Biochemist: A phenylalanine near the target's C-terminus sits among the antibody's heavy-chain loops. The target is an ATP synthase F1 complex delta/epsilon subunit N-terminal domain-containing protein from Katanobacteria.

Its sequence is: MLNTIPKDIKLFLNMQSQDRVFHKGGVETVTGLNDKGEFDILPQHANFISLVRNYIIIDKGLKTEKKFAIAKGILRTTKNRVDIFLD

The starting Fv, numbered sequentially along each chain, is: VH: QVQLVQSGAEVKKPGASVKVSCKASGYTDKDYLNHWVRQAPGQGLEWMGYILPAVGFTKYHQNFKDRVTMTRDTSISTAYMELSRLRSDDTAVYYCAREEEDSDFPDAFAYWGQGTTVTVSS VL: DIVMSQSPSSLSASVGDRVTITCKSSQSLSAPGYPGSFLAWYQQKPGKSPKLLIYWDYTRQSGVPDRFSGSGSGTDFTLTISSLQPEDFATYYCQQDYNGITFGQGTKLEIK

Structure prediction before any mutation:
């Protein structure tokens, strides 16, 4: 399907554990931490799967920044969607 | 386009286990969730859980958490659901399902297997 | 679990009729700043797997006829079939994916 991406592209973040939704909605960026260090997910990023631990930051450096303390989880991206499956 | 083909019908006694397979064909990506949904005769749809095949991550609905195990073999594009300690009310059609791979859409199931009938009777 | 309540449980209608099926969730399925809700509609015929019709409460899946439409917001959602065809007699389910996944109990649509 051509042109399925919105004009003003944002990431859609779905971050939840087994029983709690931490964030479900649009964000500018997602920042996580894995064994290689801190990494950033931007809109239209390639498919990526990583373990994440300690924290997730949404909109790092922006007025809408939020930081979440986490134990560990799995981060998966497809194009403009980020899913974070927390323990 | 993804096609999901499930293993054949099973007849089991109470207390036994059943393992249902779901093989993806066409294009497929191990980075997409494989869900399991069941339907008892004359009843509605009941979500059981999912697996993310690339890393083996699972999430189970609380009603099945103690009895279900979801696994995969990515080399043959196949997911598995095993349900143990079967009882008569586990008699149902068991479906595997997936979201569309080129979609930004969360867990709406564009692809469904044909279903596997599991009958539990003494 | 988010409870999904469908209404009616069954209905009889004739070819050409306009039918409306409703679904109510126990909590909001919307996200701030997004136009749709985390709600989908499926059609299931006897002995067949469910077929996705509508997702994001109003977006038709590829290949689904224009006579099917979804609407609603928050907790109240509606599937409408504007002119019933012979192939539309089936059971219809709503589904939320806001937190986990739950289905409504189904609405059986029968030919009058």
């Amino acid at each position: 399907m051509l042109n399925t991406i919105p004009k003003d592209i944002k990431l859609f973040l779905n971050m939840q554990s087994q029983d709690r939704v931490f964030h479900k909605g649009g964000v500018e960026t997602v920042t996580g931490l894995n064994d290689k260090g801190e990494f950033d997910i931007l809109p239209q990023h390639a498919n990526f799967i990583s373990l994440v631990r300690n924290y997730i930051i949404i909109d790092k450096g922006l007025k809408t920044e939020k930081k979440f303390a986490i134990a560990k989880g799995i981060l998966r991206t497809t194009k403009n969607r980020v899913d974070i499956f927390l323990d | 386009q993804v096609q999901l083909v499930q293993s054949g019908a099973e007849v089991k006694k109470p207390g036994a286990s059943v393992k249902v397979s779901c093989k993806a064909s066409g294009y497929t990506d191990k980075d997409y969730l494989n869900h399991w949904v069941r339907q008892a005769p004359g009843q509605g749809l009941e979500w059981m859980g999912y697996i993310l095949p690339a890393v083996g991550f699972t999430k189970y609905h609380q009603n099945f958490k103690d009895r279900v195990t979801m696994t995969r073999d990515t080399s043959i594009s196949t997911a598995y659901m095993e349900l143990s300690r079967l009882r008569s009310d586990d008699t149902a059609v068991y479906y595997c399902a997936r979201e569309e791979e080129d979609s930004d859409f969360p867990d709406a199931f564009a692809y469904w297997g044909q279903g596997t009938t599991v009958t539990v009777s003494s | 679990d988010i409870v999904m309540s469908q209404s009616p449980s069954s209905l009889s209608a004739s070819v050409g009729d306009r039918v409306t099926i409703t679904c109510k969730s126990s909590q909001s399925l919307s996200a701030p700043g997004y136009p749709g809700s985390f709600l989908a509609w499926y059609q299931q015929k006897p002995g067949k797997s469910p077929k996705l019709l509508i997702y994001w409460d109003y977006t038709r899946q590829s290949g689904v006829p224009d006579r099917f439409s979804g609407s609603g917001s928050g907790t109240d959602f509606t599937l409408t079939i504007s002119s019933l065809q012979p192939e539309d007699f089936a059971t219809y389910y709503c589904q939320q994916d806001y937190n986990g996944i739950t289905f409504g109990q189904g609405t059986k649509l029968e030919i009058k």

Structural biologist: That is target Phe85, on a strand, touched by heavy-chain Leu33, Tyr50, Leu52 and Phe57. The light chain lies over target Phe12, Val21 and Lys24. All structures and binding changes here are computed rather than measured.

Biochemist: In CDR-L3, light-chain Tyr98 touches target Val21 and Lys24, and its backbone hydrogen-bonds to that lysine. What does Y98F do?

Structural biologist: The candidate ranks lower than its parent, the starting design. It cannot be placed reliably on the target, so contacts don't explain the cost of losing the hydroxyl.

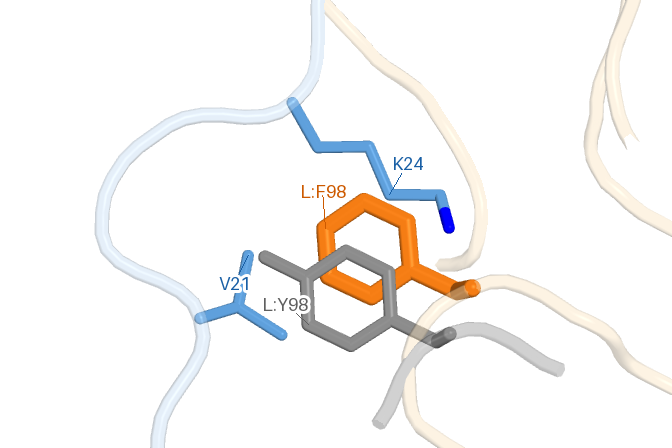
Light-chain Y98F beside target Val21 and Lys24, with the old side chain gray, the new one orange and target residues blue. The close-ups each come from a single predicted structure, whose polar contacts are dashed; only those that persist from model to model count as bonds in the text.

Biochemist: Next door, light-chain Asn99 rests against target Val21. What about N99F?

Structural biologist: Predicted affinity is higher, and this becomes the parent. The ring keeps target Val21 and reaches Gln16, Asp19 and Arg20. It probably covers more of this loop, since even charged residues offer hydrocarbon segments to lie against.

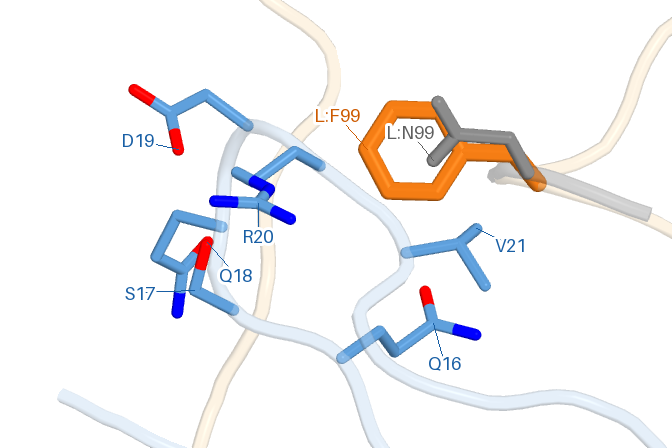
Light-chain N99F with the target stretch from Gln16 to Val21.

Biochemist: And light-chain Y98A, removing the ring that meets target Val21 and Lys24?

Structural biologist: The modelled interaction gets weaker. Alanine only grazes those residues, while light-chain Phe99 loses target Gln16 and heavy-chain Leu52 loses target Phe85. Gains elsewhere, including a salt bridge from light-chain Asp97 to target Lys24, apparently cannot replace the lost packing.

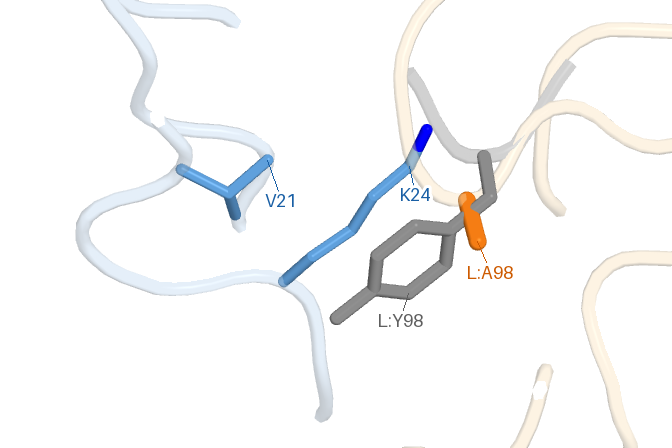
Light-chain Y98A near target Val21 and Lys24.

Biochemist: Take heavy-chain D31L with light-chain A31V. The CDR-H1 aspartate contacts target Ile49 and hydrogen-bonds through its backbone to Arg76; the CDR-L1 alanine just brushes target Phe12 and Lys24.

Structural biologist: The pair ranks higher, and both carry forward. Leucine keeps the old contacts and adds target Asn47, while valine settles against target Phe12 and Lys24. Heavy-chain Val55 gains target Ile49, though heavy-chain Lys59 loses its hydrogen bond to target Gln16. Fuller nonpolar packing is plausible at both sites, but neither substitution can take the credit alone.

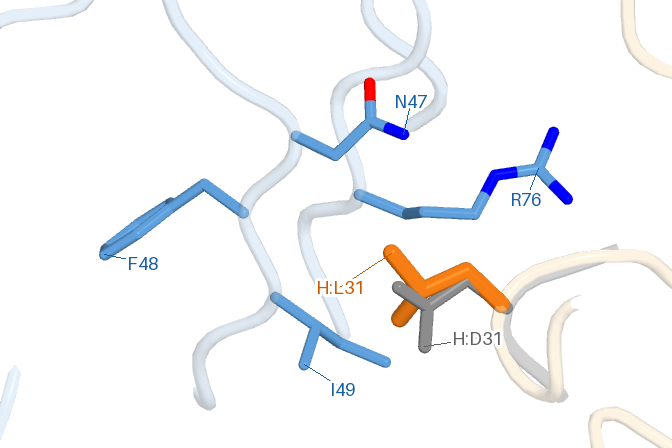
Heavy-chain D31L with target Asn47, Phe48, Ile49 and Arg76.

Biochemist: Light-chain Pro32, in CDR-L1, has no lasting target contact. How does P32E fare?

Structural biologist: It ranks about level, so the parent stays. Glutamate finds no steady partner either, and heavy-chain Leu33 loses target Phe85 without an evident penalty.

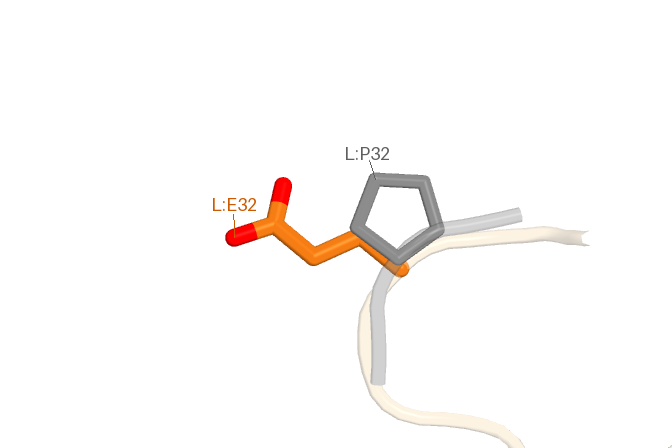
Light-chain P32E, with no target residue close enough to draw.

Biochemist: Heavy-chain Ser103, in CDR-H3, also lacks a steady contact. What about S103D?

Structural biologist: Predicted affinity hardly moves, and serine stays. The aspartate makes no consistent contact, which probably leaves its charge little to contribute.

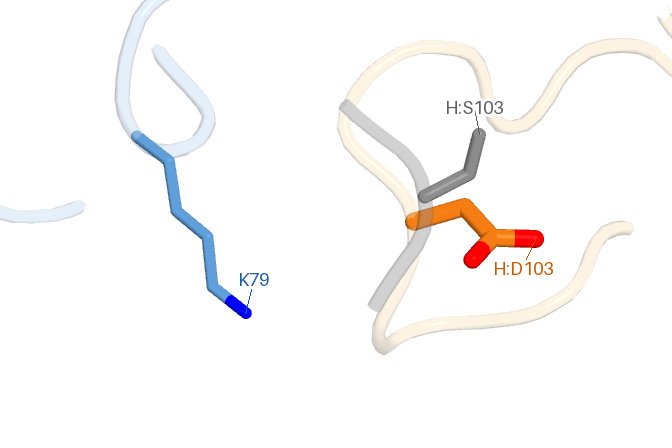
Heavy-chain S103D near target Lys79.

Biochemist: Its neighbour, heavy-chain Asp104, leans on target Ile5. What happens with D104L?

Structural biologist: That is predicted to be harmless, but is not kept. Leucine holds target Ile5 and adds Lys79, so extra contact here seems to be worth little.

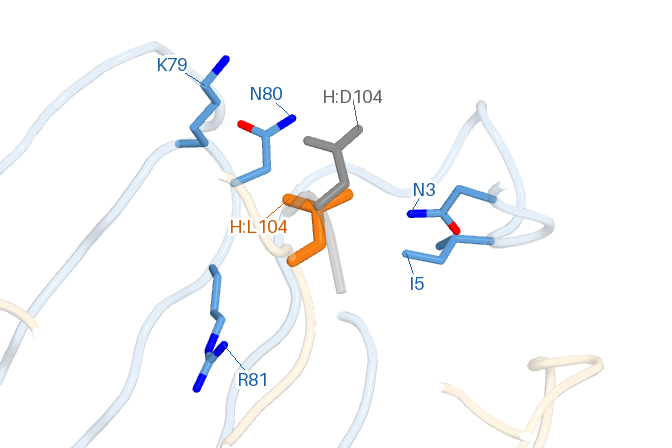
Heavy-chain D104L with target Ile5, Lys79, Asn80 and Arg81.

Biochemist: Consider heavy-chain L31Q with light-chain P35I. The leucine touches target Asn47 and Ile49, with its backbone bonded to Arg76; the CDR-L1 proline skims target Pro6.

Structural biologist: This candidate ranks lower. Glutamine keeps the backbone bond, contacts target Phe48, Ile49 and Arg76, and hydrogen-bonds to the Phe48 backbone. Isoleucine reaches target Leu2. Burying a polar amide may cost more than its new bond repays, but either substitution could be responsible.

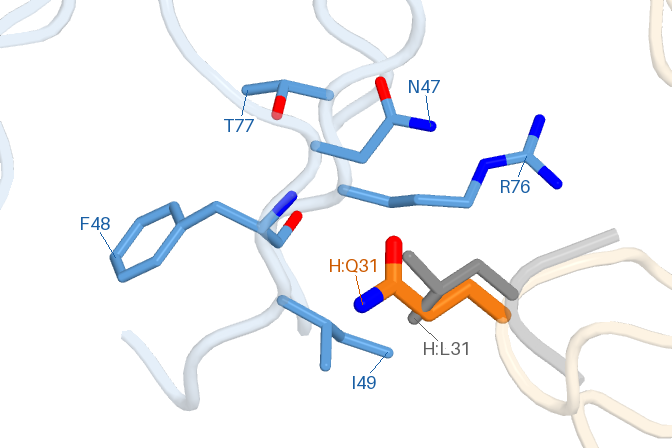
Heavy-chain L31Q among target Asn47, Phe48, Ile49 and Arg76.

Biochemist: What does heavy-chain D104P do where aspartate meets target Ile5?

Structural biologist: The modelled interaction is essentially unchanged, and the parent stands. Proline only brushes target Ile5, Lys79 and Arg81. With aspartate, leucine and proline ranking alike, this side chain appears to matter little.

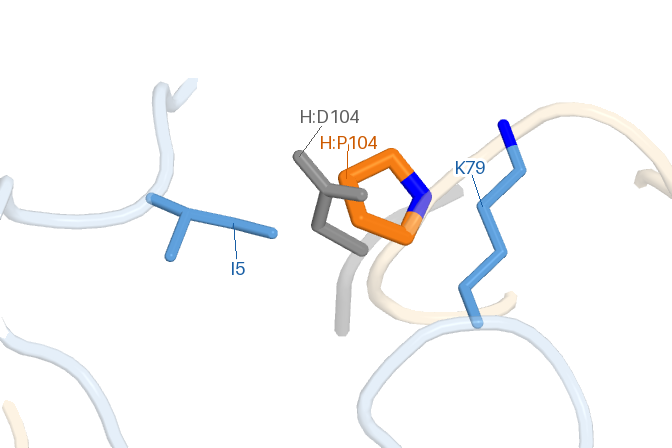
Heavy-chain D104P beside target Ile5 and Lys79.

Biochemist: In CDR-H2, heavy-chain Leu52 lies against target Ile49 and Phe85. How about L52T?

Structural biologist: Predicted affinity is far lower. No dependable bound arrangement emerges, so I can only infer that the shorter, more polar threonine fails to fill the space between those hydrophobic residues.

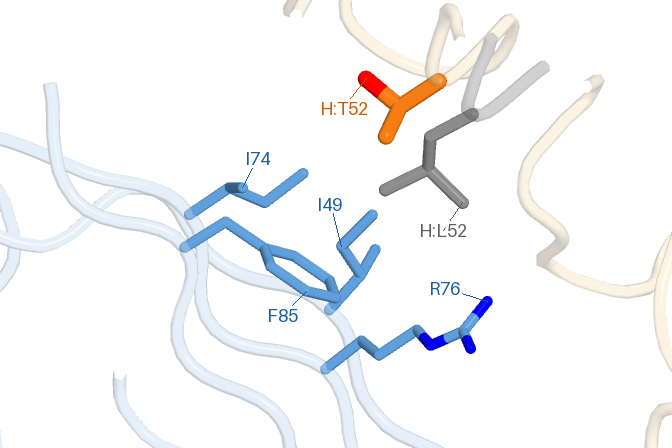
Heavy-chain L52T with target Ile49, Ile74, Arg76 and Phe85.

Biochemist: Light-chain Tyr34, in CDR-L1, covers target Ile9, Phe12, Gly25 and Gly26. What comes of Y34N?

Structural biologist: It ranks about the same, so tyrosine remains. Asparagine retains only target Ile9, but the light-chain Asp97 backbone gains a hydrogen bond to target Lys24, and light-chain Phe99 gains target Gln18. Those may offset the loss, or the ring may contribute less than its footprint suggests.

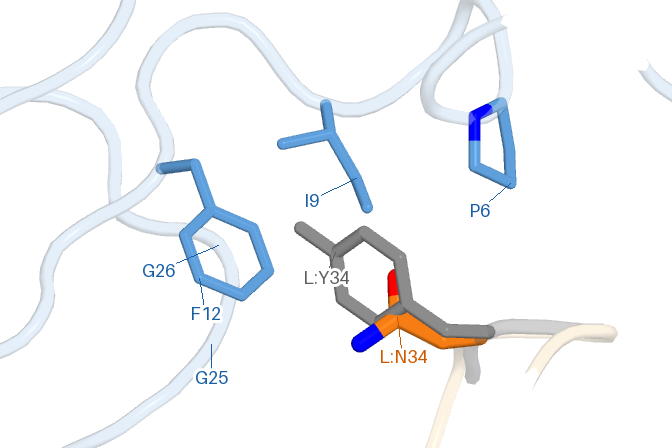
Light-chain Y34N near target Ile9, Phe12, Gly25 and Gly26.

Biochemist: In the parent's CDR-L3, light-chain Asp97 makes only glancing contact with target Lys24. And D97Q?

Structural biologist: The substitution is predicted to be helpful and joins the parent. Glutamine's contact with that lysine is just as faint, so the contacts don't explain the gain.

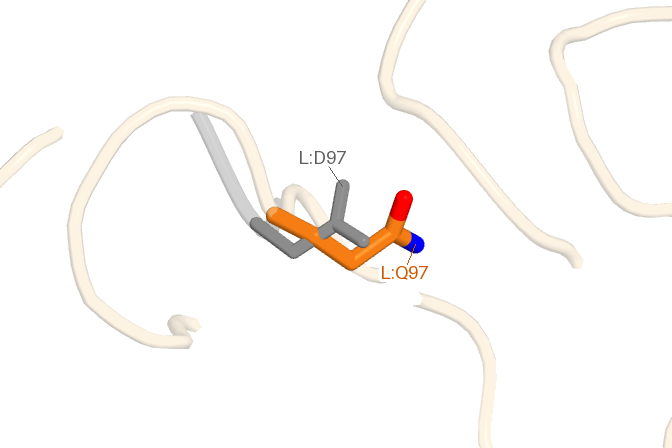
Light-chain D97Q, without any target residue near enough to show.

Biochemist: Suppose heavy-chain L52F comes with light-chain Y98N. The leucine contacts target Ile49 and Phe85; the tyrosine rests on target Lys24 and bonds to it through its backbone.

Structural biologist: The modelled interaction gets much weaker, and the complex has no trustworthy geometry. Phenylalanine might crowd the leucine's space, and asparagine might forfeit the tyrosine's packing, but their effects cannot be separated.

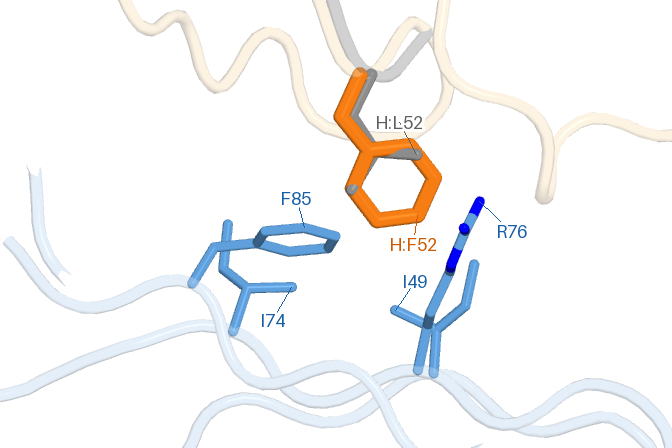
Heavy-chain L52F beside target Ile49, Ile74, Arg76 and Phe85.

Biochemist: What about heavy-chain L31G, removing the side chain that meets target Asn47 and Ile49?

Structural biologist: That is predicted to be harmful. The backbone bond to target Arg76 survives, but the packing disappears, suggesting that the leucine side chain makes its own contribution.

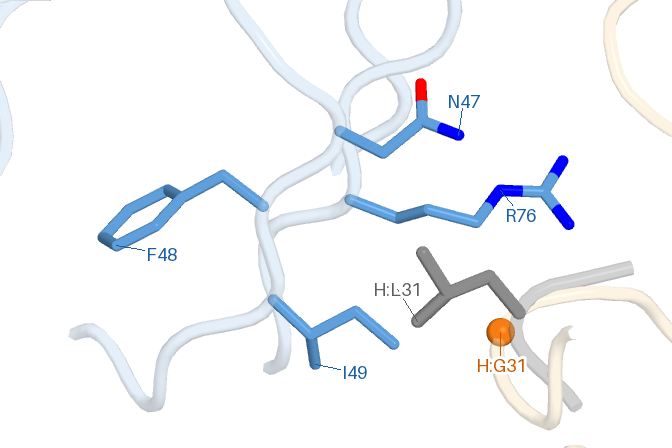
Heavy-chain L31G near target Asn47, Ile49 and Arg76.

Biochemist: Heavy-chain Phe105, in CDR-H3, now sits against target Phe12. How does F105T compare?

Structural biologist: It ranks lower than the parent. Threonine loses target Phe12 and scarcely reaches Arg81. The likely cost is the contact between aromatic rings, which a small polar side chain cannot reproduce.

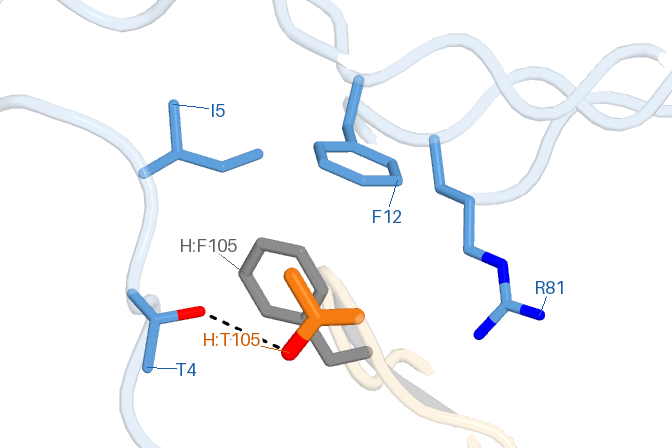
Heavy-chain F105T with target Thr4, Ile5, Phe12 and Arg81.

Biochemist: And heavy-chain L31F, putting a ring where leucine touches target Asn47 and Ile49?

Structural biologist: Predicted affinity is lower. Phenylalanine keeps those contacts and the backbone bond, and even adds target Phe48, so contacts alone don't explain it. Since glycine also ranks lower, leucine's size and shape probably suit this spot.

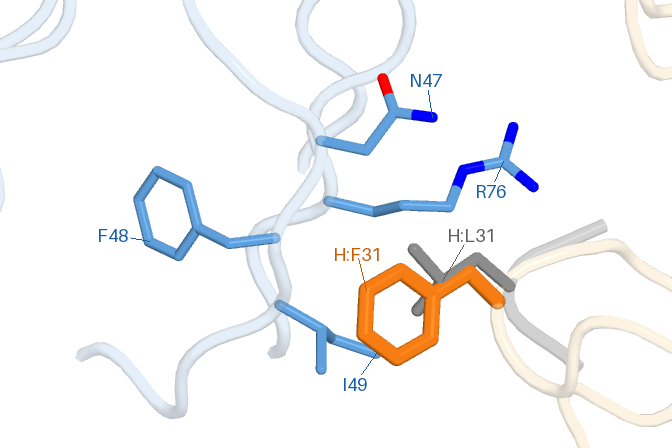
Heavy-chain L31F among target Asn47, Phe48, Ile49 and Arg76.

Biochemist: Heavy-chain L52D puts a charge where leucine meets target Ile49 and Phe85. What follows?

Structural biologist: The candidate ranks far lower. Aspartate trades that packing for a salt bridge to target Arg76. Heavy-chain Glu99 switches from that arginine to target Arg81, which loses its bridge to heavy-chain Asp107, and heavy-chain Tyr50 leaves target Phe85. The charge seems to disrupt both the hydrophobic patch and the existing ion pairs.

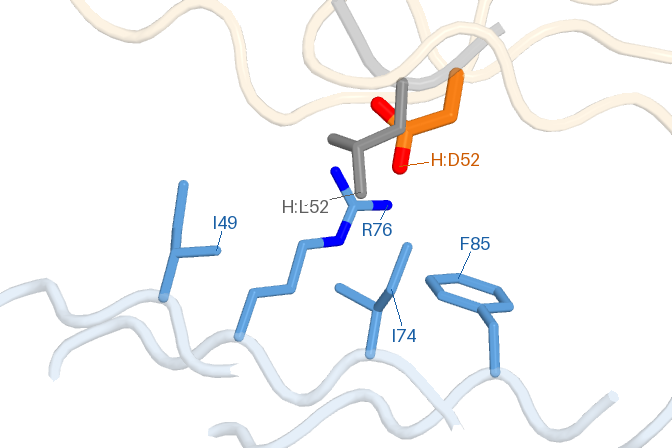
Heavy-chain L52D with target Ile49, Ile74, Arg76 and Phe85.

Biochemist: Which candidate is best overall?

Structural biologist: The one carrying heavy-chain D31L and light-chain A31V, D97Q and N99F. It ranks far higher than the start, and its interface is predicted with confidence.

Its sequence is: VH: QVQLVQSGAEVKKPGASVKVSCKASGYTDKLYLNHWVRQAPGQGLEWMGYILPAVGFTKYHQNFKDRVTMTRDTSISTAYMELSRLRSDDTAVYYCAREEEDSDFPDAFAYWGQGTTVTVSS VL: DIVMSQSPSSLSASVGDRVTITCKSSQSLSVPGYPGSFLAWYQQKPGKSPKLLIYWDYTRQSGVPDRFSGSGSGTDFTLTISSLQPEDFATYYCQQQYFGITFGQGTKLEIK

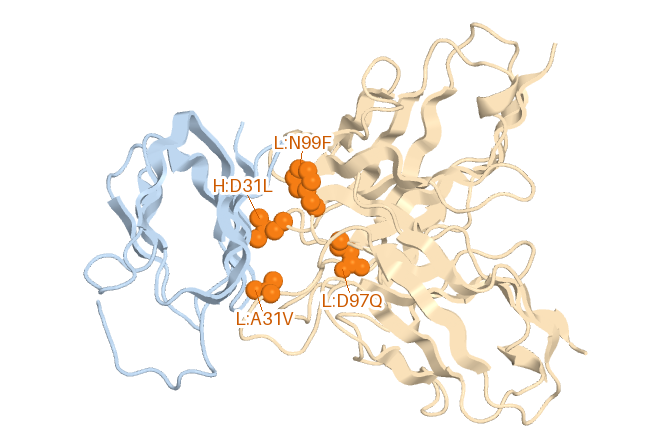
The whole final complex, with the target pale blue, the binder pale orange and side chains that differ from the start as orange spheres.

Biochemist: So what does this target want from a binder?

Structural biologist: The predictions favor well-fitted nonpolar side chains over target Ile49 and Phe85: leucine at heavy-chain positions 31 and 52, alongside Leu33, Tyr50, Val55 and Phe57. Around target Phe12 and Lys24, they favor heavy-chain Phe105 and light-chain Tyr98, with light-chain Val31 supported only as part of a pair. They also favor light-chain Phe99 across the target loop beside Val21 and, for unclear reasons, light-chain Gln97. Heavy-chain Glu99 and Asp107 supply acidic partners for target Arg76 and Arg81.

The substitutions at heavy-chain 103 and 104 and light-chain 32 and 34 make little predicted difference. The predictions argue against a polar or charged residue at heavy-chain 52, glycine or phenylalanine at heavy-chain 31, shrinking heavy-chain Phe105, and replacing light-chain Tyr98, even with phenylalanine.